# Designing a minibinder for a DinB-like protein

The target is a DinB-like domain-containing protein from an Actinomycetes bacterium, and the sequence shown may be one domain of it. Its binding site combines loops, including a stretch near the N-terminus, with helices that present histidines and other polar side chains.

Target sequence: MIDKFEACEVCGFQWDGISPEEIAPRMIMSMNASSELIARHQQASLIRNHPDQWSALEYGCHMRDVLYNIRDKMVLITVEDNPASLMLYGTPRVEMGLYTHDRPQVLALEMRLAGELFARTFAALPKSAYERVFLYRYPRESLRNLKWVAAQALHECEHHEGDIRNLLET

Starting binder, 81 residues: MKLPAADREELKRRIAELGALGPDGTDPEAEEAIRKILFRLGANDAIADRLLKRIKEYAPTDSADDVINLILFQLFGGQWQ

Here is the predicted structure of the unmutated complex.
């Protein structure tokens, strides 16, 4: 069942307008853009401008891990009816210091590879799986299909590309 | 980014106040209190206006926790903090 929430009021992303065919190229473009920003601004990427805001590096690590997490969700949706899905726990990952040893140049490469891996995985899934549903628990419980979940991964990339750009392009 | 516990509790109170008025009600004090929290979370005037419109749309029929989670989802890119 489709939730009434179909647009991001912050970044302007529109779930309803996304065709499956555009997800992979837009994701690769967005992840590559964020990767390049971090690689070009390595020292700045380590800095939090405010203690309660993430650094660009922390955003990049988050996006890499979002793509791994959603990639696995897509596989589960393909093979299980209404699969159990692990939360990412993005904020706990940052707060526990998970990313303390990540280096900007290595992260930039990992971000490009995460985008490529997601794109190859999505392209390999059977199109018959796109309409398979599961209970997506956030921000509110709703039935979402695999196509929507792939679009949400793209939303994460494009939304946080804006955050990284704002931090690194003064 | 974080939502401090005090700010979350204020959002819960103000959203409940708006919900009790129904979809056409206004409460300038509740609305301003919510806007101040949204600004601290990084919203600008245009984003805060759009988010407040959604808050008023959902507050009469949805729990304050669900409305807050929707706002955090949009501000923080889809992952619950």
């Amino acid at each position: 069942m489709i939730d009434k929430f179909e647009a991001c009021e912050v970044c302007g992303f529109q779930w309803d307008g996304i065709s499956p065919e555009e997800i992979a190229p837009r994701m690769i473009m967005s992840m590559n853009a964020s990767s390049e920003l971090i690689a070009r601004h390595q020292q700045a990427s380590l800095i939090r401008n405010h203690p309660d805001q993430w650094s660009a590096l922390e955003y990049g690590c988050h996006m890499r891990d979002v793509l791994y997490n959603i990639r696995d969700k897509m596989v589960l949706i393909t093979v299980e009816d209404n699969p159990a899905s692990l939360m990412l726990y993005g904020t706990p990952r940052v707060e526990m210091g998970l990313y303390t040893h990540d280096r900007p140049q290595v992260l930039a490469l990992e971000m490009r590879l995460a985008g490529e891996l997601f794109a190859r995985t999505f392209a390999a899934l059977p199109k018959s799986a796109y309409e398979r549903v599961f209970l997506y628990r956030y921000p509110r419980e709703s039935l979402r299909n695999l196509k929507w979940v792939a679009a949400q991964a793209l939303h994460e990339c494009e939304h946080h590309e804006g955050d990284i750009r704002n931090l690194l392009e003064t | 980014m974080k939502l401090p516990a005090a700010d979350r509790e204020e959002l819960k109170r103000r959203i409940a106040e708006l919900g009790a008025l129904g979809p056409d009600g206004t409460d300038p004090e509740a609305e301003e209190a919510i806007r101040k929290i949204l600004f601290r979370l990084g919203a600008n005037d245009a984003i805060a206006d759009r988010l407040l419109k959604r808050i008023k749309e959902y507050a009469p029929t949805d729990s304050a926790d669900d409305v807050i989670n929707l706002i955090l989802f949009q501000l923080f890119g889809g992952q619950w903090q």

The starting binder meets the target mainly through helices 3 and 4 and its C-terminal tail. All structures here are computed, so every effect on binding is a prediction rather than a measurement. Each candidate makes one or two replacements in the reference, the best design so far, and is compared with it.

## 1. L70W

Q: Binder L70, in helix 4, rests against target F5 and P139. What does tryptophan do here?

A: L70W is predicted to boost binding and enters the reference. W70 contacts target K4, F5 and E9 and hydrogen-bonds to the K4 backbone, while binder Y58, D62 and D66 also engage K4. The larger ring probably helps by offering both surface and a hydrogen-bond donor to the target's N-terminal loop.

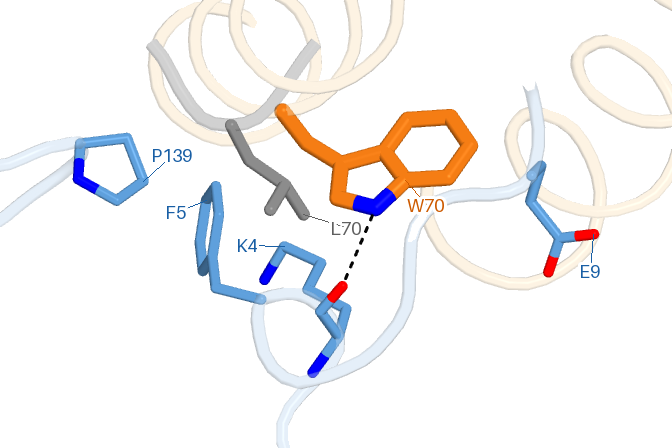
L70W, with the old side chain in gray, the new one in orange, and target K4, F5, E9 and P139 in blue. The close-ups each come from a single predicted structure, whose polar contacts are dashed; the discussion ignores those that don't recur across predictions.

## 2. L75I and Q81N

Q: Binder L75 in helix 4 and Q81 in the tail make backbone hydrogen bonds to target H159 and Y89, respectively. How do isoleucine and asparagine compare?

A: The candidate comes out behind in the prediction. I75 keeps its bond, but N81 trades the Y89 link for contact with target Y138, and salt bridges to target E95 and K4 drop away. The tail may be less well anchored, though either replacement could be responsible.

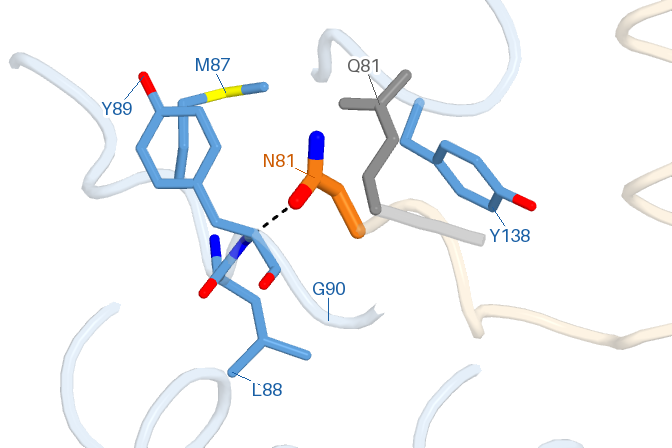
Q81N, with the old binder laid onto the new pose, near target L88, Y89, G90 and Y138.

## 3. Y58D

Q: In helix 3, binder Y58 lies against target K4. What follows from an aspartate?

A: Y58D is predicted to diminish binding. D58 touches target M1 instead, and binder D62 and D66 lose their salt bridges to K4. This position seems to suit a broad ring better than a short acid, even with a lysine nearby.

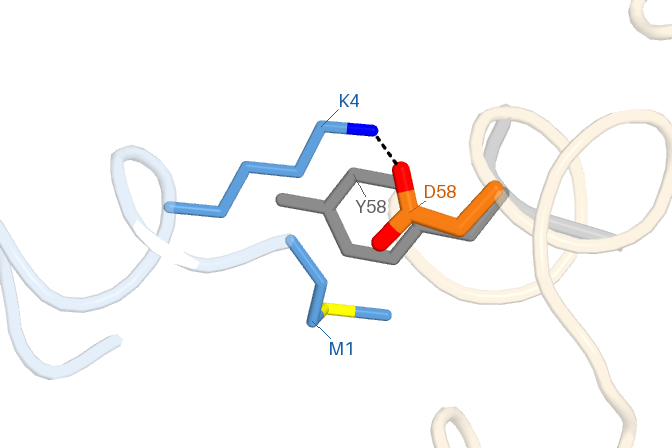
Y58D beside target M1 and K4.

## 4. D62I and W70E

Q: Binder loop residue D62 pairs with target K4, while W70 contacts target K4, F5 and E9. What if they become isoleucine and glutamate?

A: This candidate falls far behind in the prediction, and no reliable bound arrangement emerges. Swapping a large ring for a negative charge near target E9 is a plausible cause, but its effect cannot be separated from that of D62I.

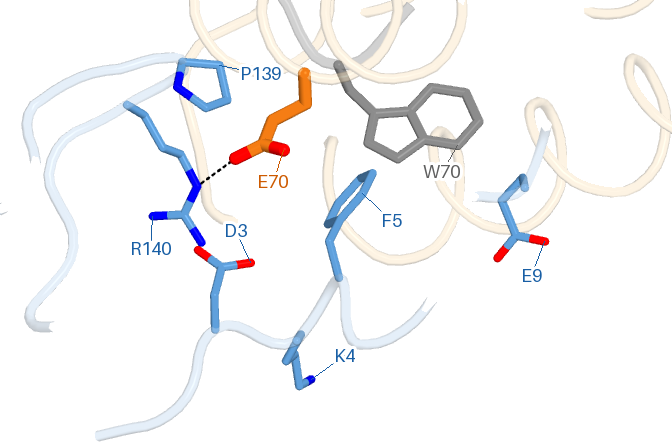
W70E among target K4, F5, E9 and P139.

## 5. Q74E

Q: Binder Q74, in helix 4, hydrogen-bonds to the backbone of target A7 and E9 and touches C8. How does the matching acid fare?

A: Predicted binding diminishes. The binder shifts, and E74 retains the C8 contact and E9 bond but loses the A7 bond. Charged glutamate lacks glutamine's hydrogen-bond donor, which probably makes it a poorer partner for this stretch of backbone.

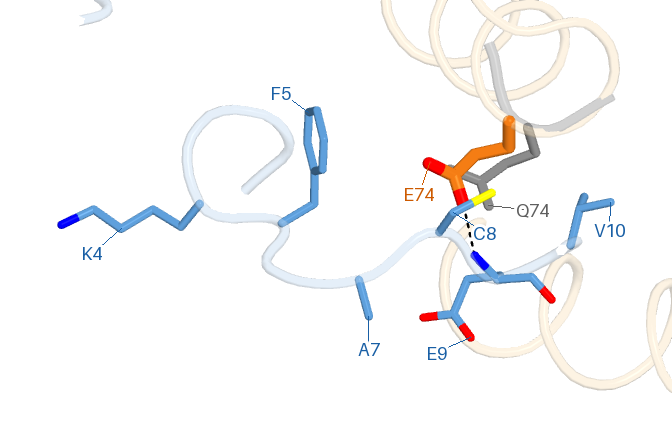
Q74E beside target A7, C8, E9 and V10.

## 6. I47G and Q79Y

Q: Binder I47, in helix 3, sits against target V10, and tail residue Q79 only grazes target H62, G90 and E156. What do glycine and tyrosine bring?

A: The pair comes out behind in the prediction. Y79 settles against target W54, H62 and H160, but G47 gives up V10. Losing that hydrophobic contact, and placing flexible glycine in a helix, may outweigh anything the tyrosine adds.

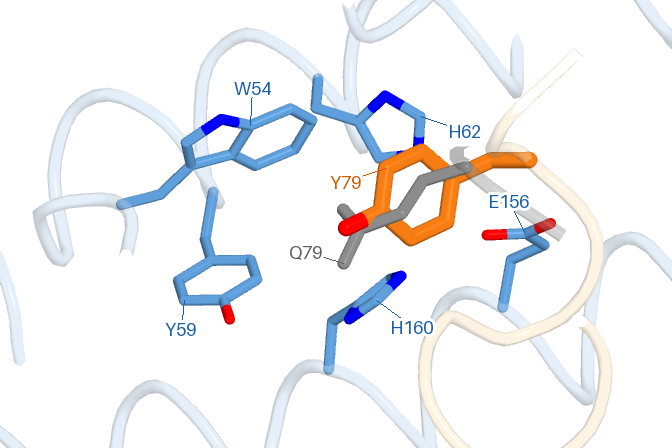
Q79Y with target W54, H62, E156 and H160.

## 7. R50H and D66Q

Q: Binder R50, in helix 3, bonds to the backbone of target E9, and D66, in helix 4, forms salt bridges with target K4 and R140. What happens with histidine and glutamine?

A: Together they are predicted to diminish binding. H50 still bonds to E9, but Q66 merely brushes target F5, and binder L51, W70 and Q74 stop packing against E9. The missing charge at position 66 and the looser packing could both contribute.

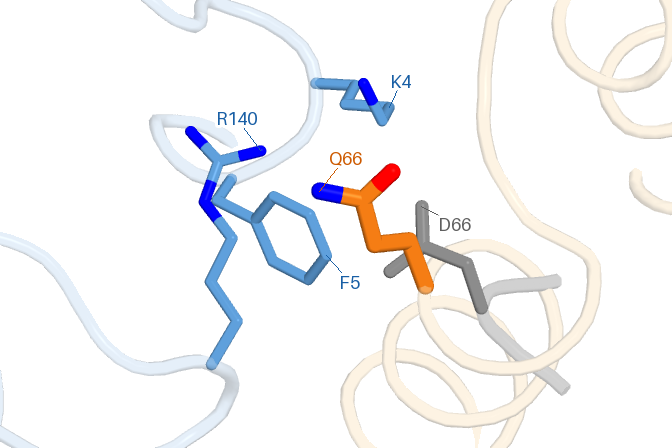
D66Q near target K4, F5 and R140.

## 8. G77K

Q: Binder G77, just past helix 4, makes a backbone hydrogen bond to target Q152. What is the effect of lysine?

A: G77K is predicted to diminish binding sharply, and the binder cannot be placed with confidence. This spot may need glycine's small size or its unusual backbone freedom.

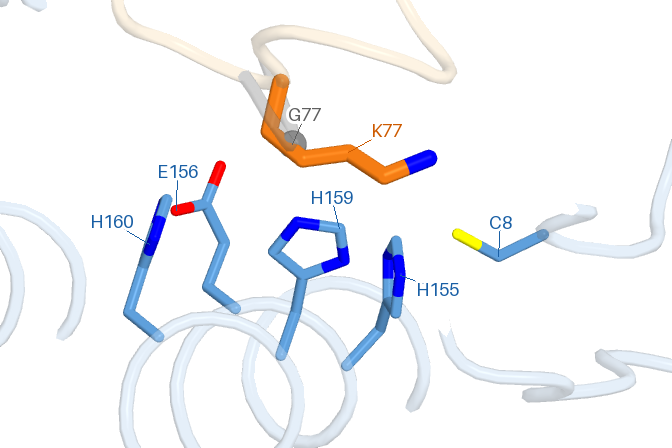
G77K among target C8, H155, E156, H159 and H160.

## 9. F73Y

Q: Binder F73, in helix 4, nestles against target F5, W15 and P139. What does an added hydroxyl do?

A: In the prediction, F73Y comes out behind. Y73 keeps those partners, adds target Y138 and H155, and bonds to Q152, while binder K2 and F76 lose links to target E95 and H160. The local contacts do not explain the result, though burying a hydroxyl may carry a cost.

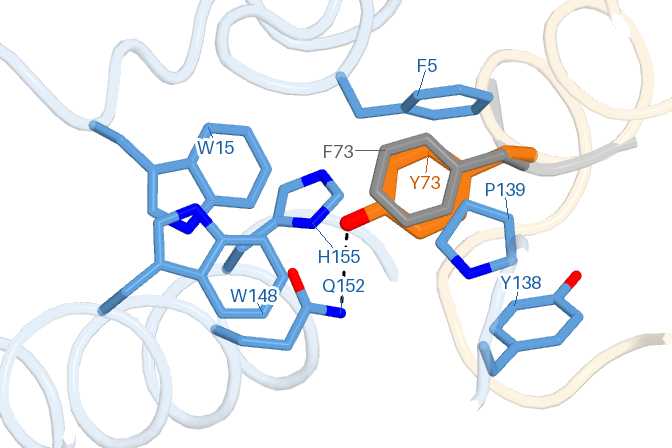
F73Y with target F5, W15, Y138, P139, Q152 and H155.

## 10. Q79L and W80Y

Q: In the binder's tail, Q79 skims target H62, G90 and E156, and W80 skims target T91. How do leucine and tyrosine compare?

A: Predicted binding is about level, so the reference stays. L79 meets target W54, H62 and H160, and Y80 meets target Y138. The binder also shifts from target K4 toward M1 and I2, so gains and losses may cancel.

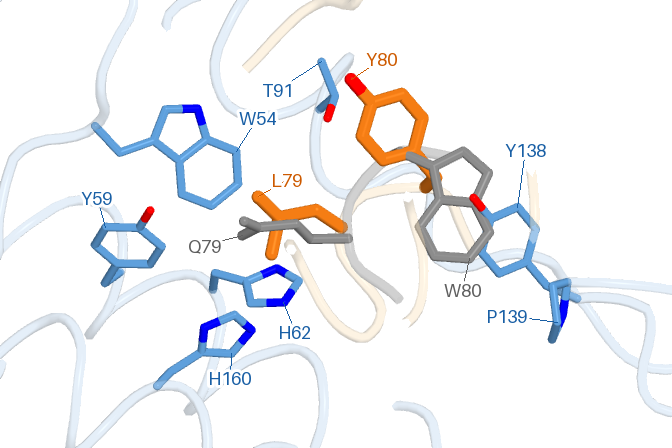
Q79L and W80Y near target W54, H62, T91, Y138 and H160.

## 11. D66E

Q: Binder D66 pairs with target K4 and R140. What if the acid is one carbon longer?

A: D66E comes out ahead in the prediction and is carried forward. E66 keeps the salt bridges and adds packing against target K4 and F5. The extra reach probably improves the fit while preserving the charge.

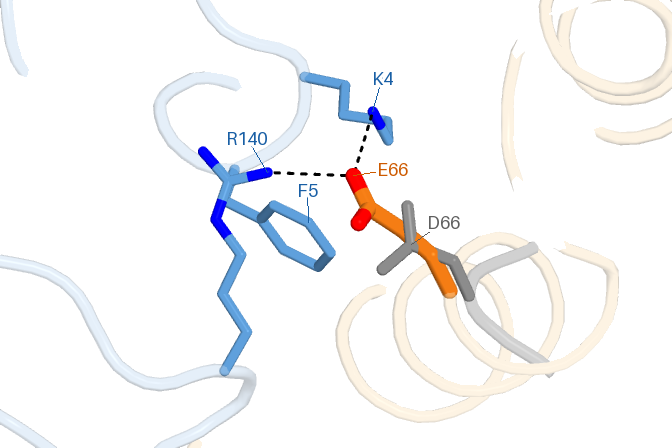
D66E with target K4, F5 and R140.

## 12. Y58M and Q74K

Q: Binder Y58 touches target K4, and Q74 bonds to the backbone of target A7 and E9. What comes of methionine and lysine?

A: The prediction puts this candidate far behind, with no dependable placement on the target. Lysine cannot both donate and accept hydrogen bonds as glutamine does, an explanation that fits Q74E too. Y58M may share the blame.

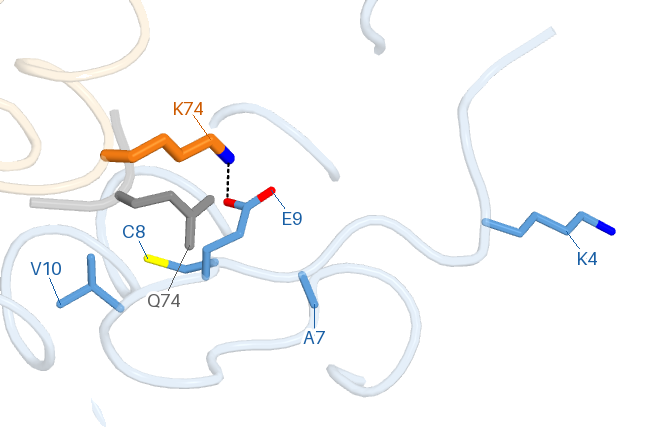
Q74K beside target A7, C8, E9 and V10.

## 13. G42H and Q79E

Q: Binder loop residue G42 scarcely reaches target Q53, while Q79 now contacts target K73, L88, G90 and E156. What do histidine and glutamate change?

A: The pair is predicted to boost binding, and both join the reference. H42 rests against target Q53, and E79 bonds to the backbone of target L88 and Y89 while touching L88 and Y138. Either the fuller loop contact or the rearranged tail could account for the gain.

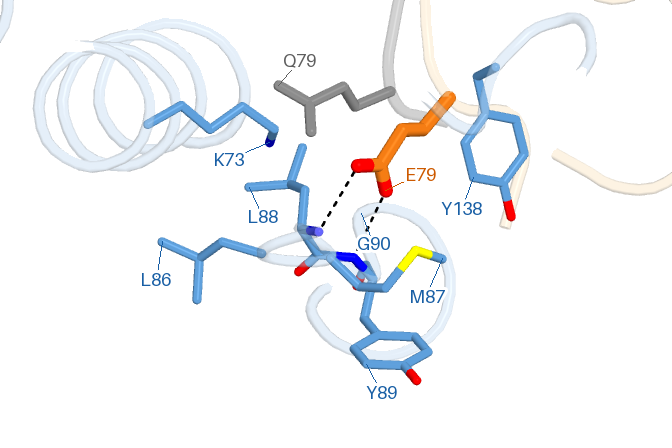
Q79E among target K73, L88, Y89, G90 and Y138.

## 14. R54Y

Q: Binder R54, in helix 3, lies along target E9 and forms a salt bridge with it. How does tyrosine fare?

A: R54Y is predicted to diminish binding. Y54 makes only glancing contact with target F5, and binder Y58, E66 and W70 lose interactions with target K4. A neutral ring likely cannot stand in for the charge pairing with E9.

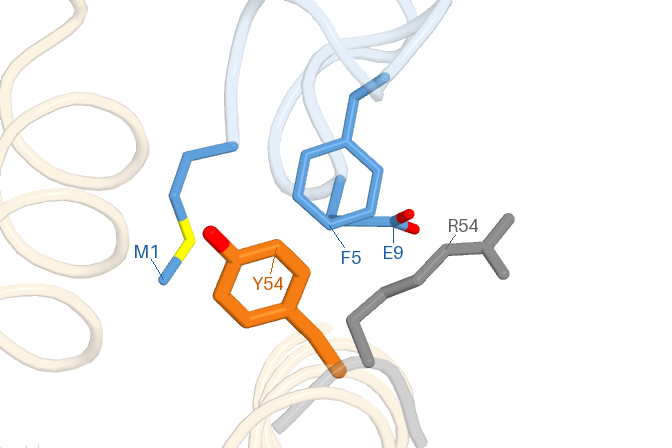
R54Y near target M1, F5 and E9.

## 15. H42A and Q74Y

Q: Binder H42 touches target Q53, and Q74 bonds to the backbone of target A7 and E9. What happens with alanine and tyrosine?

A: This candidate comes out behind in the prediction. A42 has no lasting contact, and Y74 bonds to the target K4 backbone instead, while binder W70 loses its own bond there. The ring may disturb the network around this loop, although H42A could also matter.

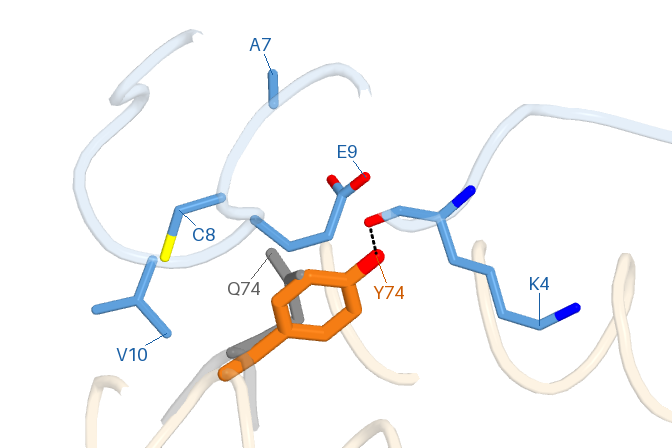
Q74Y with target K4, A7, C8 and E9.

## 16. Y58F and D62A

Q: Binder Y58 leans on target K4, and D62 forms a salt bridge with it. What follows from phenylalanine and alanine?

A: These replacements are predicted to boost binding, and both are kept. F58, A62 and binder W70 gather around target I2 as contacts with K4 fall away. A hydrophobic cluster appears to more than repay the lost salt bridges, though neither replacement can be credited alone.

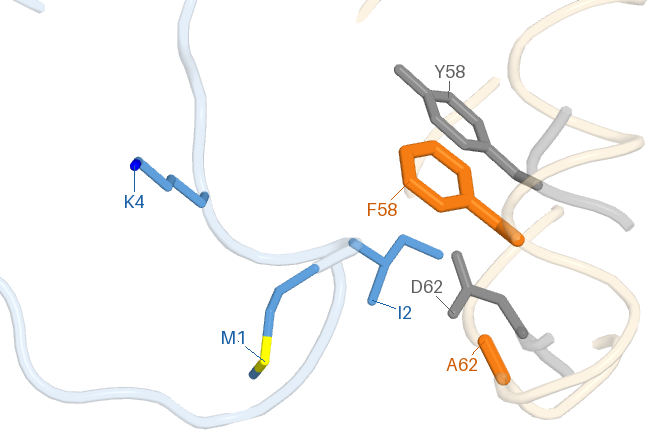
Y58F and D62A beside target M1, I2 and K4.

## 17. R40Q and R50F

Q: Binder R40, in helix 2, just reaches target D52, while R50 lies against target E9 and bonds to its backbone. What do glutamine and phenylalanine do?

A: The candidate lands far behind in the prediction. Q40 remains marginal, F50 loses the bond and hardly meets E9, and binder L51 also leaves E9. The contacts make R50F the likelier cause, but it is not tested alone.

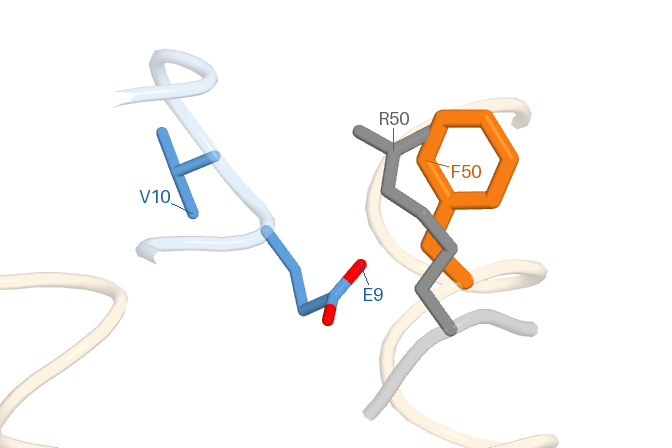
R50F near target E9 and V10.

## The resulting design

Candidate 16 is the best overall and comes out far ahead of the start in the prediction, with a confidently modelled interface. It carries G42H, Y58F, D62A, D66E, L70W and Q79E.

Final binder: MKLPAADREELKRRIAELGALGPDGTDPEAEEAIRKILFRLHANDAIADRLLKRIKEFAPTASADEVINWILFQLFGGEWQ

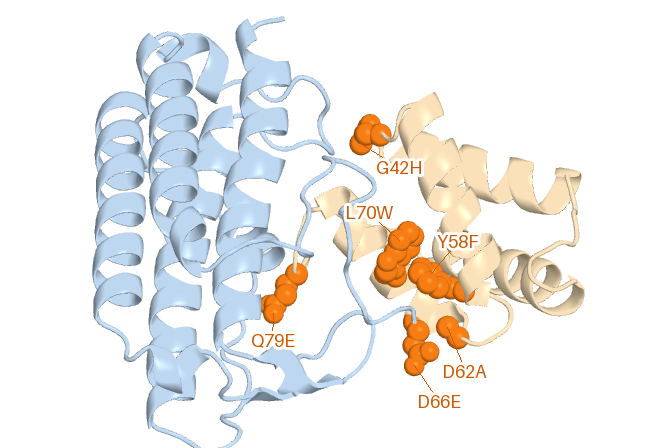
The final complex, with the target in pale blue, the binder in pale orange and the side chains that differ from the start as orange spheres.

## What this target wants

Along the target's N-terminal loop, the predictions favor tryptophan at binder position 70 and the nonpolar pair F58 and A62 around target I2, with binder I47 covering target V10. They also favor polar partners for target E9: binder R54 for its charge, and R50 and Q74 for its backbone.

Further along the site, they favor binder E66 opposite target R140, phenylalanine at 73 against target F5 and W15, and glycine at 77. Binder F76, never varied, lies against target W54, H62 and H160. Binder H42 and E79 are favored as a pair, meeting target Q53 and K73, respectively, in the final model.

The predictions disfavor an acid at binder position 58 or 74, tyrosine at 54 or 73, and especially lysine at 77. Every candidate that replaces R50, W70 or Q74 falls behind, although most carry a second change. Extra contacts alone do not ensure better predicted binding.